# Antibody recognition of an Enterococcus epimerase/dehydratase

The target is an NAD dependent epimerase/dehydratase family protein from Enterococcus, possibly a single domain of it. The binder, an antibody Fv, starts at a site formed by two helix ends and the loops that follow them.

Target sequence: MNKRVVIFGGSGFVGQSIAKQLATAEYQVISISRSGKPKQVEPWMEQVTWVRADVFTPTDWQEHVKSGDVLIDAIGLLVENKAKQLTYQRYHYELVKLMVASLGSSQPDLFIYVSAAHGLPFHQGYLYWKKQAEAFLEKQSFPVAFIKPSLLYGEGRKYSRAMARMILFSKKLPIIQQALTPIKPQPVEKVGVAVQQAIKQSLKGDRYES

Starting design: VH: EVQLVESGGGLVQPGKSLKLSCEASGFTFSDYNMHWVRQAPGRGLESVAYIFKRSTKIKYADAVKGRFTVSRDNAKNLLFLQMNILKSEDTAMYYCARQPGRRLYWGQGTMVTVSS VL: DIQMTQSPSSLPASLGDRVTINCQASQDIYGRVNWYQQKPGKAPKLLIYYANKLEDGVPSRFSGSGSGRDSSFTISSLESEDIGSYYCQQGSELPLTFGPGTKLEIK

All structures and outcomes here are computed predictions, best read as reasonable guesses rather than measurements. Numbering runs sequentially along each chain. Antibody residues are marked VH or VL, and all others belong to the target.

Initially, VL lies against V100, A101, G104 and S105, while both chains meet the stretch from E138 to P143.

## Step 1: VH N33H and VH K53I

With VH N33H and VH K53I, the design is far less likely to bind, by the model. Previously, VH N33 hydrogen-bonds to the S141 backbone and VH K53 rests against P143. The variant has no reliable placement on the target, so neither mutation can be singled out. The starting design is kept.

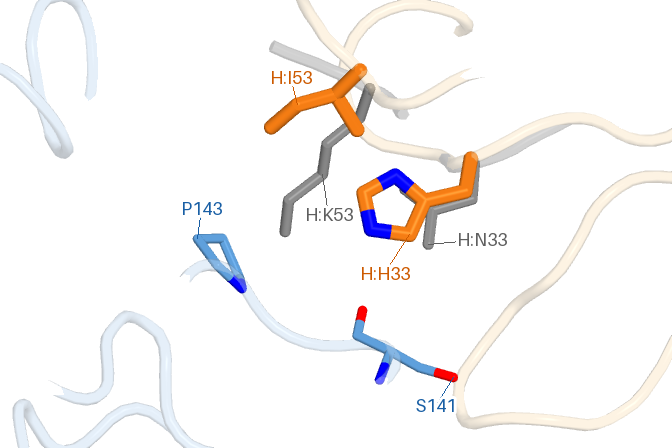
VH N33H and VH K53I, laid onto the earlier pose near S141 and P143, with old side chains gray, new ones orange and target residues blue. These views use one predicted model apiece and draw its polar contacts as dashes; some don't hold up in repeat predictions, and the text doesn't count them.

## Step 2: VH F52L and VH G101T

The pair VH F52L and VH G101T also ranks far lower and is discarded. In the starting design, VH F52 lies against S141, and VH G101 grazes Q107 and S141. Losing a flat ring or crowding a glycine position could each be costly, but the new pose is too uncertain to tell.

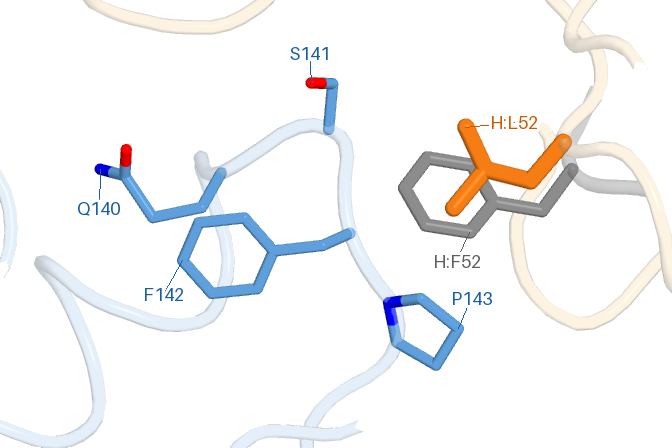
VH F52L with target residues Q140 to P143.

## Step 3: VH F52Y and VL G31N

Combining VH F52Y with VL G31N gives a better predicted binder, now the best design so far. The pose shifts, and the ring at VH 52 moves from S141 onto F142 and P143, natural partners for an aromatic side chain. VH Y50 gains a hydrogen bond to the S141 backbone, and VH K57 one to the Q140 backbone.

In exchange, VH N33 loses its bond to S141, VH K53 leaves P143, and VH K57 gives up its salt bridge with E138. VL 31 makes no lasting contact before or after, so the tyrosine is the likelier cause, though it is not tested alone.

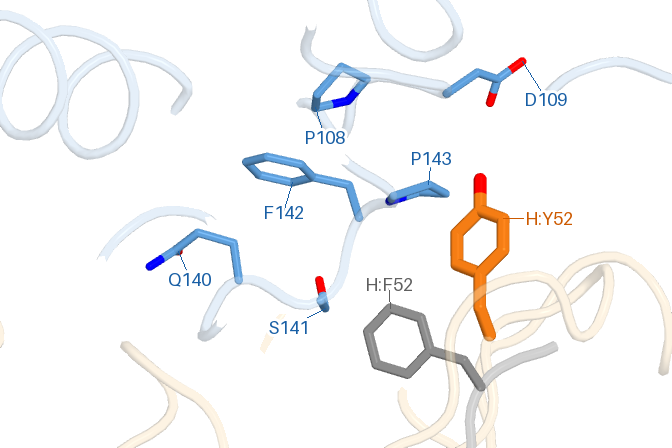
VH F52Y with target residues P108, D109 and Q140 to P143.

## Step 4: VH R54L and VH R102T

VH R54L with VH R102T comes out far behind in the prediction and is dropped. VH R54 lies against D109 and forms a salt bridge with D206, whereas leucine only brushes S202 and D206. At VH 102, threonine loses the arginine's light contact with V100, G104 and Q107. VL R32 gains a bond to the V100 backbone. Removing two positive charges together may matter, but the cost cannot be assigned to either.

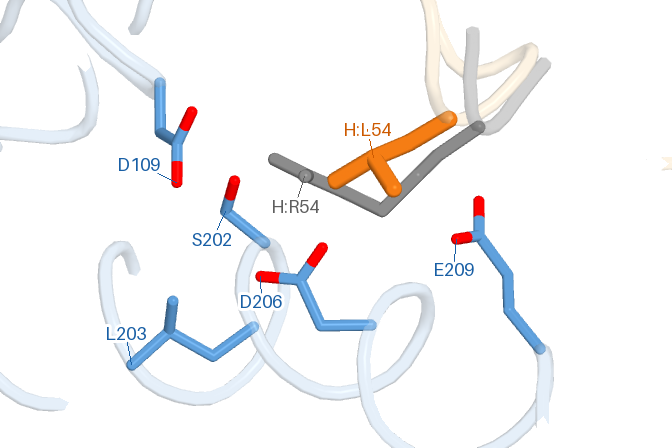
VH R54L with target residues D109, S202, D206 and E209.

## Step 5: VL S92F

The single mutation VL S92F ranks higher and is carried forward. Serine, in the third VL binding loop, hardly reaches Q140. Phenylalanine settles against K97, A101 and F136, and its backbone hydrogen-bonds to Q140. VL E93 also picks up a salt bridge with K139.

The gain belongs to this one mutation. A methyl group, an aromatic ring and the hydrocarbon stem of a lysine make a nonpolar patch, which phenylalanine presumably covers as serine cannot.

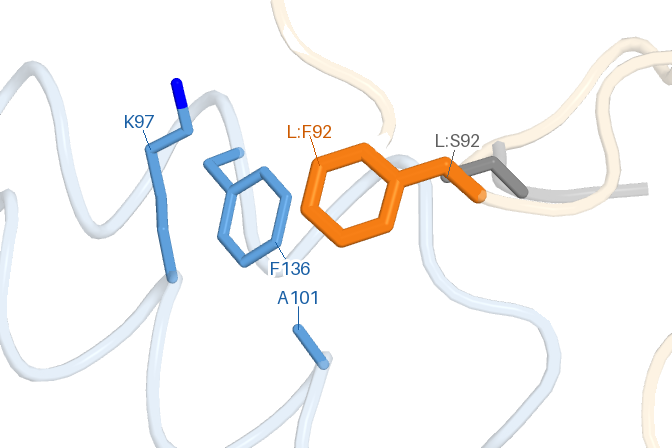
VL S92F with target residues K97, A101 and F136.

## Step 6: VL R32W and VL F92E

Introducing VL R32W and VL F92E makes a poorer predicted binder, and neither is kept. VL R32 rests on A101 and bonds to its backbone, while tryptophan lies against G104 instead. Glutamate at VL 92 gives up the ring's packing and only skims F136 and Q140, although VH R102 gains a bond to the G104 backbone. A charged group probably suits the nonpolar patch badly, in keeping with step 5, but the tryptophan may share the cost.

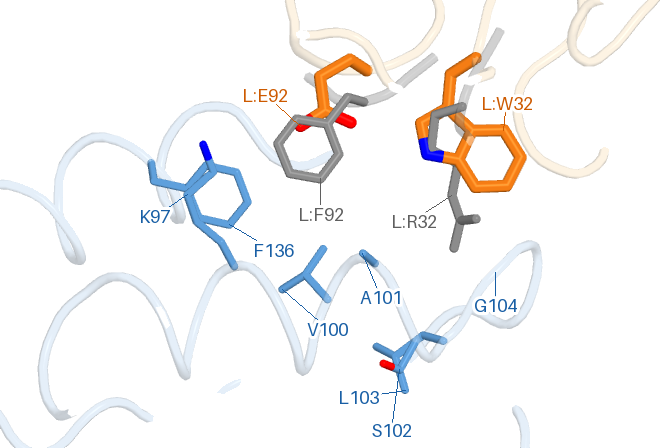
VL R32W and VL F92E with target residues K97, A101, G104 and F136.

## Step 7: VL R32V and VL L96Y

VL R32V together with VL L96Y comes out ahead in the prediction and becomes the best design so far. Valine keeps the packing on A101 without the arginine's hydrogen bond. Tyrosine at VL 96 just reaches S141, where leucine had no stable contact.

Across in VH, new hydrogen bonds join VH N33 and VH Q99 to S141, and VH R102 to the V100 backbone. The compact valine may leave room for VH R102 to approach the helix end, though the two mutations are not separated.

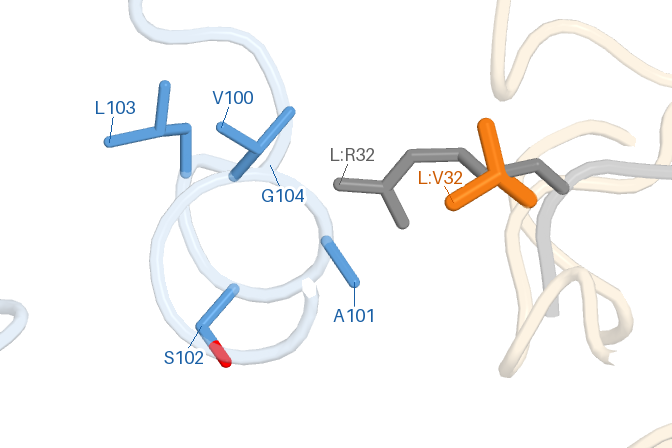
VL R32V with target residues V100 to G104.

## Step 8: VH Q99H and VH R102H

VH Q99H and VH R102H leave the ranking about level and are not adopted. VH Q99 bonds to S141, and VH R102 to the backbones of V100 and A101. Both histidines make only glancing contacts. The bond from VH N33 to S141 and the packing of VL Y50 on S105 also disappear. The contacts do not explain why so much is lost at no clear cost.

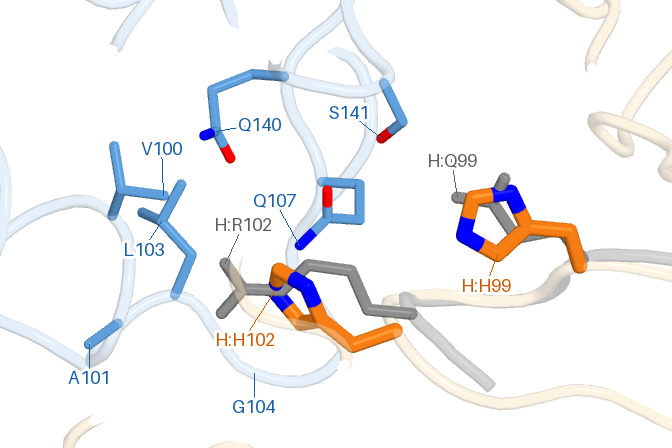
VH Q99H and VH R102H with target residues V100, A101, G104, Q107 and S141.

## Step 9: VH S30T and VH R54E

With VH S30T and VH R54E, the design is about as likely to bind, by the model, and the earlier one stays. Neither residue at VH 30 holds a contact. Glutamate at VH 54 loses the salt bridge and only grazes D206, R207 and Y208, while VH N33 again lets go of S141. Since even a charge reversal is tolerated, the bridge seems dispensable here and is a doubtful explanation for step 4.

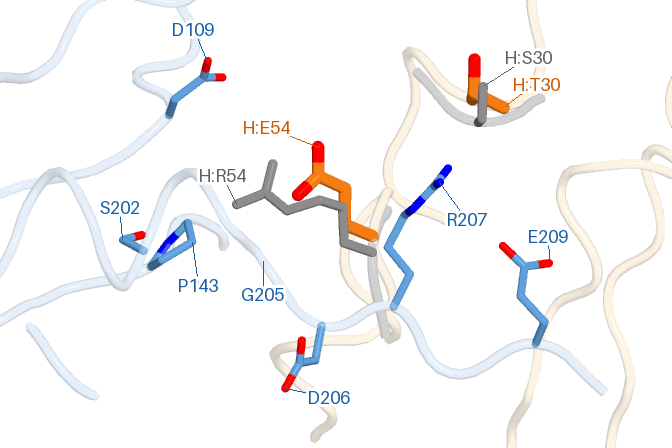
VH S30T and VH R54E with target residues D109, D206, R207 and E209.

## Step 10: VH R103L and VL Y96V

The prediction hardly separates VH R103L plus VL Y96V from the best design so far, which stands. Leucine loses the arginine's hydrogen bond to S105, and valine the tyrosine's faint contact with S141. VH R102 trades its V100 bond for one to Q140, VL E93 meets F136, and VH N33 and VL Y50 release S141 and S105 respectively. The tyrosine's apparent dispensability hints that VL R32V matters more in step 7.

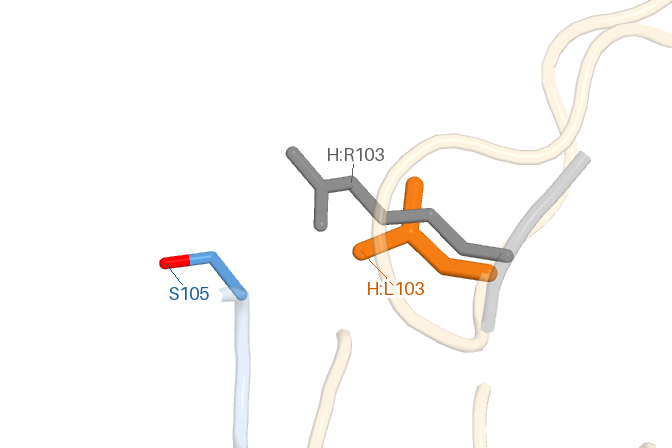
VH R103L with target residue S105.

## Step 11: VH K53L and VH R54F

The variant carrying VH K53L and VH R54F ranks lower and is set aside. Leucine gives up the salt bridge from VH K53 to D109 and scarcely reaches Q107. Phenylalanine lies against D206 and E209 but cannot pair with their charges. Given step 9, the lost lysine is a plausible cause, as is putting two nonpolar side chains on an acidic surface.

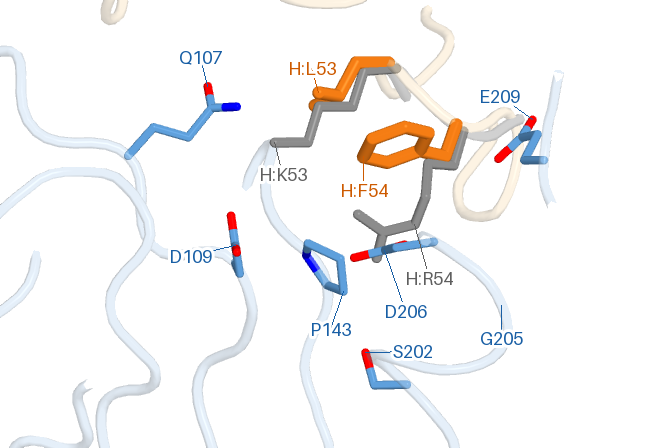
VH K53L and VH R54F with target residues Q107, D109, D206 and E209.

## Step 12: VH K59R and VL L94G

VH K59R paired with VL L94G is neither a better nor a poorer predicted binder, and is not retained. Where lysine only brushes E138, arginine forms a salt bridge and bonds to its backbone. Glycine loses the leucine's packing along K139 to S141 but keeps the backbone-to-backbone bond with K139. VH N33 loses its S141 bond. Gains and losses may cancel, or all may be small.

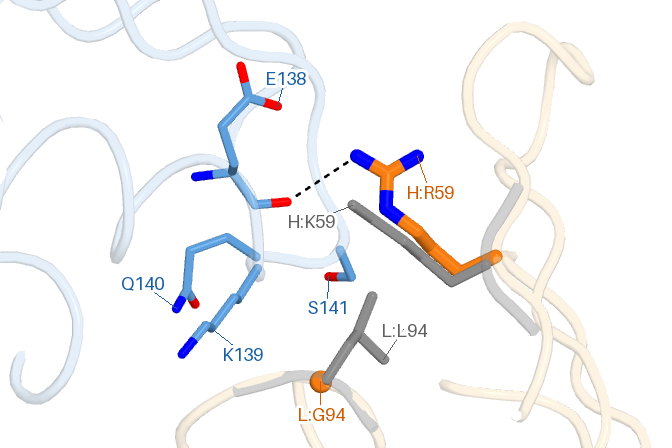
VH K59R and VL L94G with target residues E138 to S141.

## Step 13: VL N31A and VL L94Y

VL N31A and VL L94Y rank about the same as the best design so far, which remains in place. Alanine loses a marginal contact with A101. Tyrosine, like glycine, keeps only the backbone bond to K139, suggesting that VL 94 works mainly through its main chain. As in step 10, VH R102 switches from V100 to Q140, and the contacts of VH N33 with S141 and VL Y50 with S105 lapse.

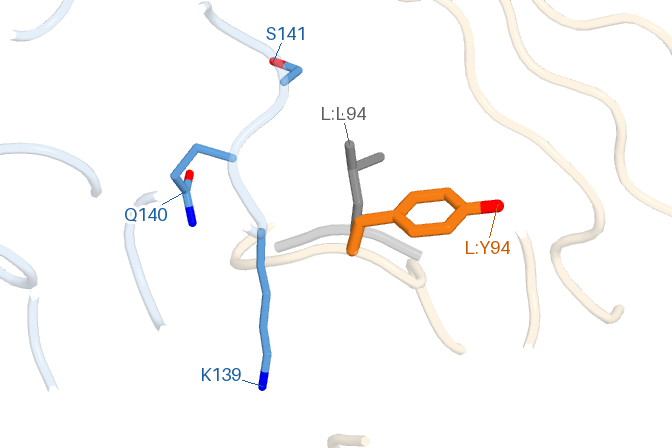
VL L94Y with target residues K139, Q140 and S141.

## Step 14: VH K59R and VL F92Y

VH K59R with VL F92Y comes out level in the prediction and is not carried forward. Arginine again engages E138, and VH N33 again loses S141. Tyrosine preserves the phenylalanine's contacts and adds a hydrogen bond to the K97 backbone. The extra polar contacts bring no evident benefit, perhaps because they replace equally good bonds to water.

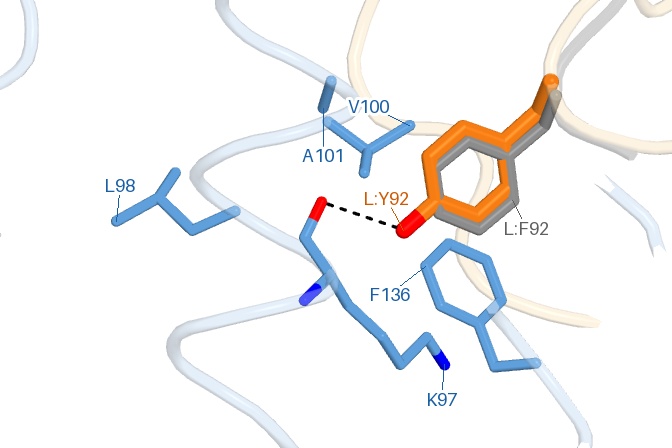
VL F92Y with target residues K97, L98, A101 and F136.

## The final design

The best design overall comes from step 7 and carries VH F52Y, VL G31N, VL R32V, VL S92F and VL L96Y. It ranks far higher than the start, and its predicted interface is confident.

Final design: VH: EVQLVESGGGLVQPGKSLKLSCEASGFTFSDYNMHWVRQAPGRGLESVAYIYKRSTKIKYADAVKGRFTVSRDNAKNLLFLQMNILKSEDTAMYYCARQPGRRLYWGQGTMVTVSS VL: DIQMTQSPSSLPASLGDRVTINCQASQDIYNVVNWYQQKPGKAPKLLIYYANKLEDGVPSRFSGSGSGRDSSFTISSLESEDIGSYYCQQGFELPYTFGPGTKLEIK

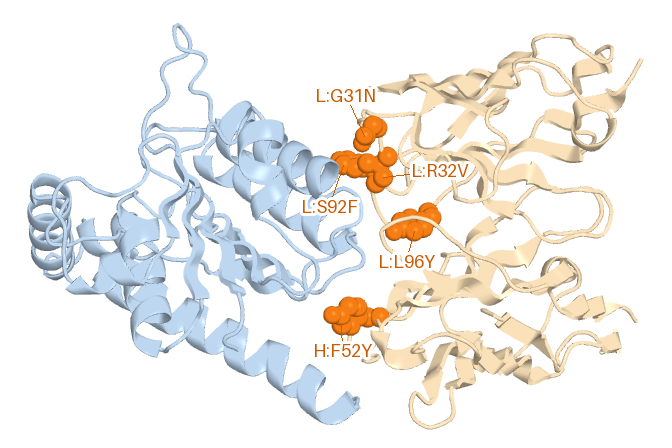
The final complex, with the target pale blue, the binder pale orange and side chains that differ from the start as orange spheres.

## What the target wants

The predictions most clearly favor an aromatic ring at VL 92, phenylalanine or tyrosine, over K97, A101 and F136. With less certainty, since the mutations come in pairs, they favor a compact nonpolar residue at VL 32 against A101, tyrosine at VH 52 against P143, and lysine at VH 53 facing D109.

The target's backbone from E138 to F142 supplies hydrogen bonds to VH Y50, VH K57 and the main chain of VL 94, whose side chain can vary. The individual polar contacts of VH 54, 99, 102 and 103 appear replaceable, and an added salt bridge to E138 brings no clear gain.

The predictions disfavor glutamate at VL 92 with tryptophan at VL 32, and nonpolar residues at both VH 53 and VH 54. The combinations most to avoid are VH N33H with K53I, VH F52L with G101T, and VH R54L with R102T.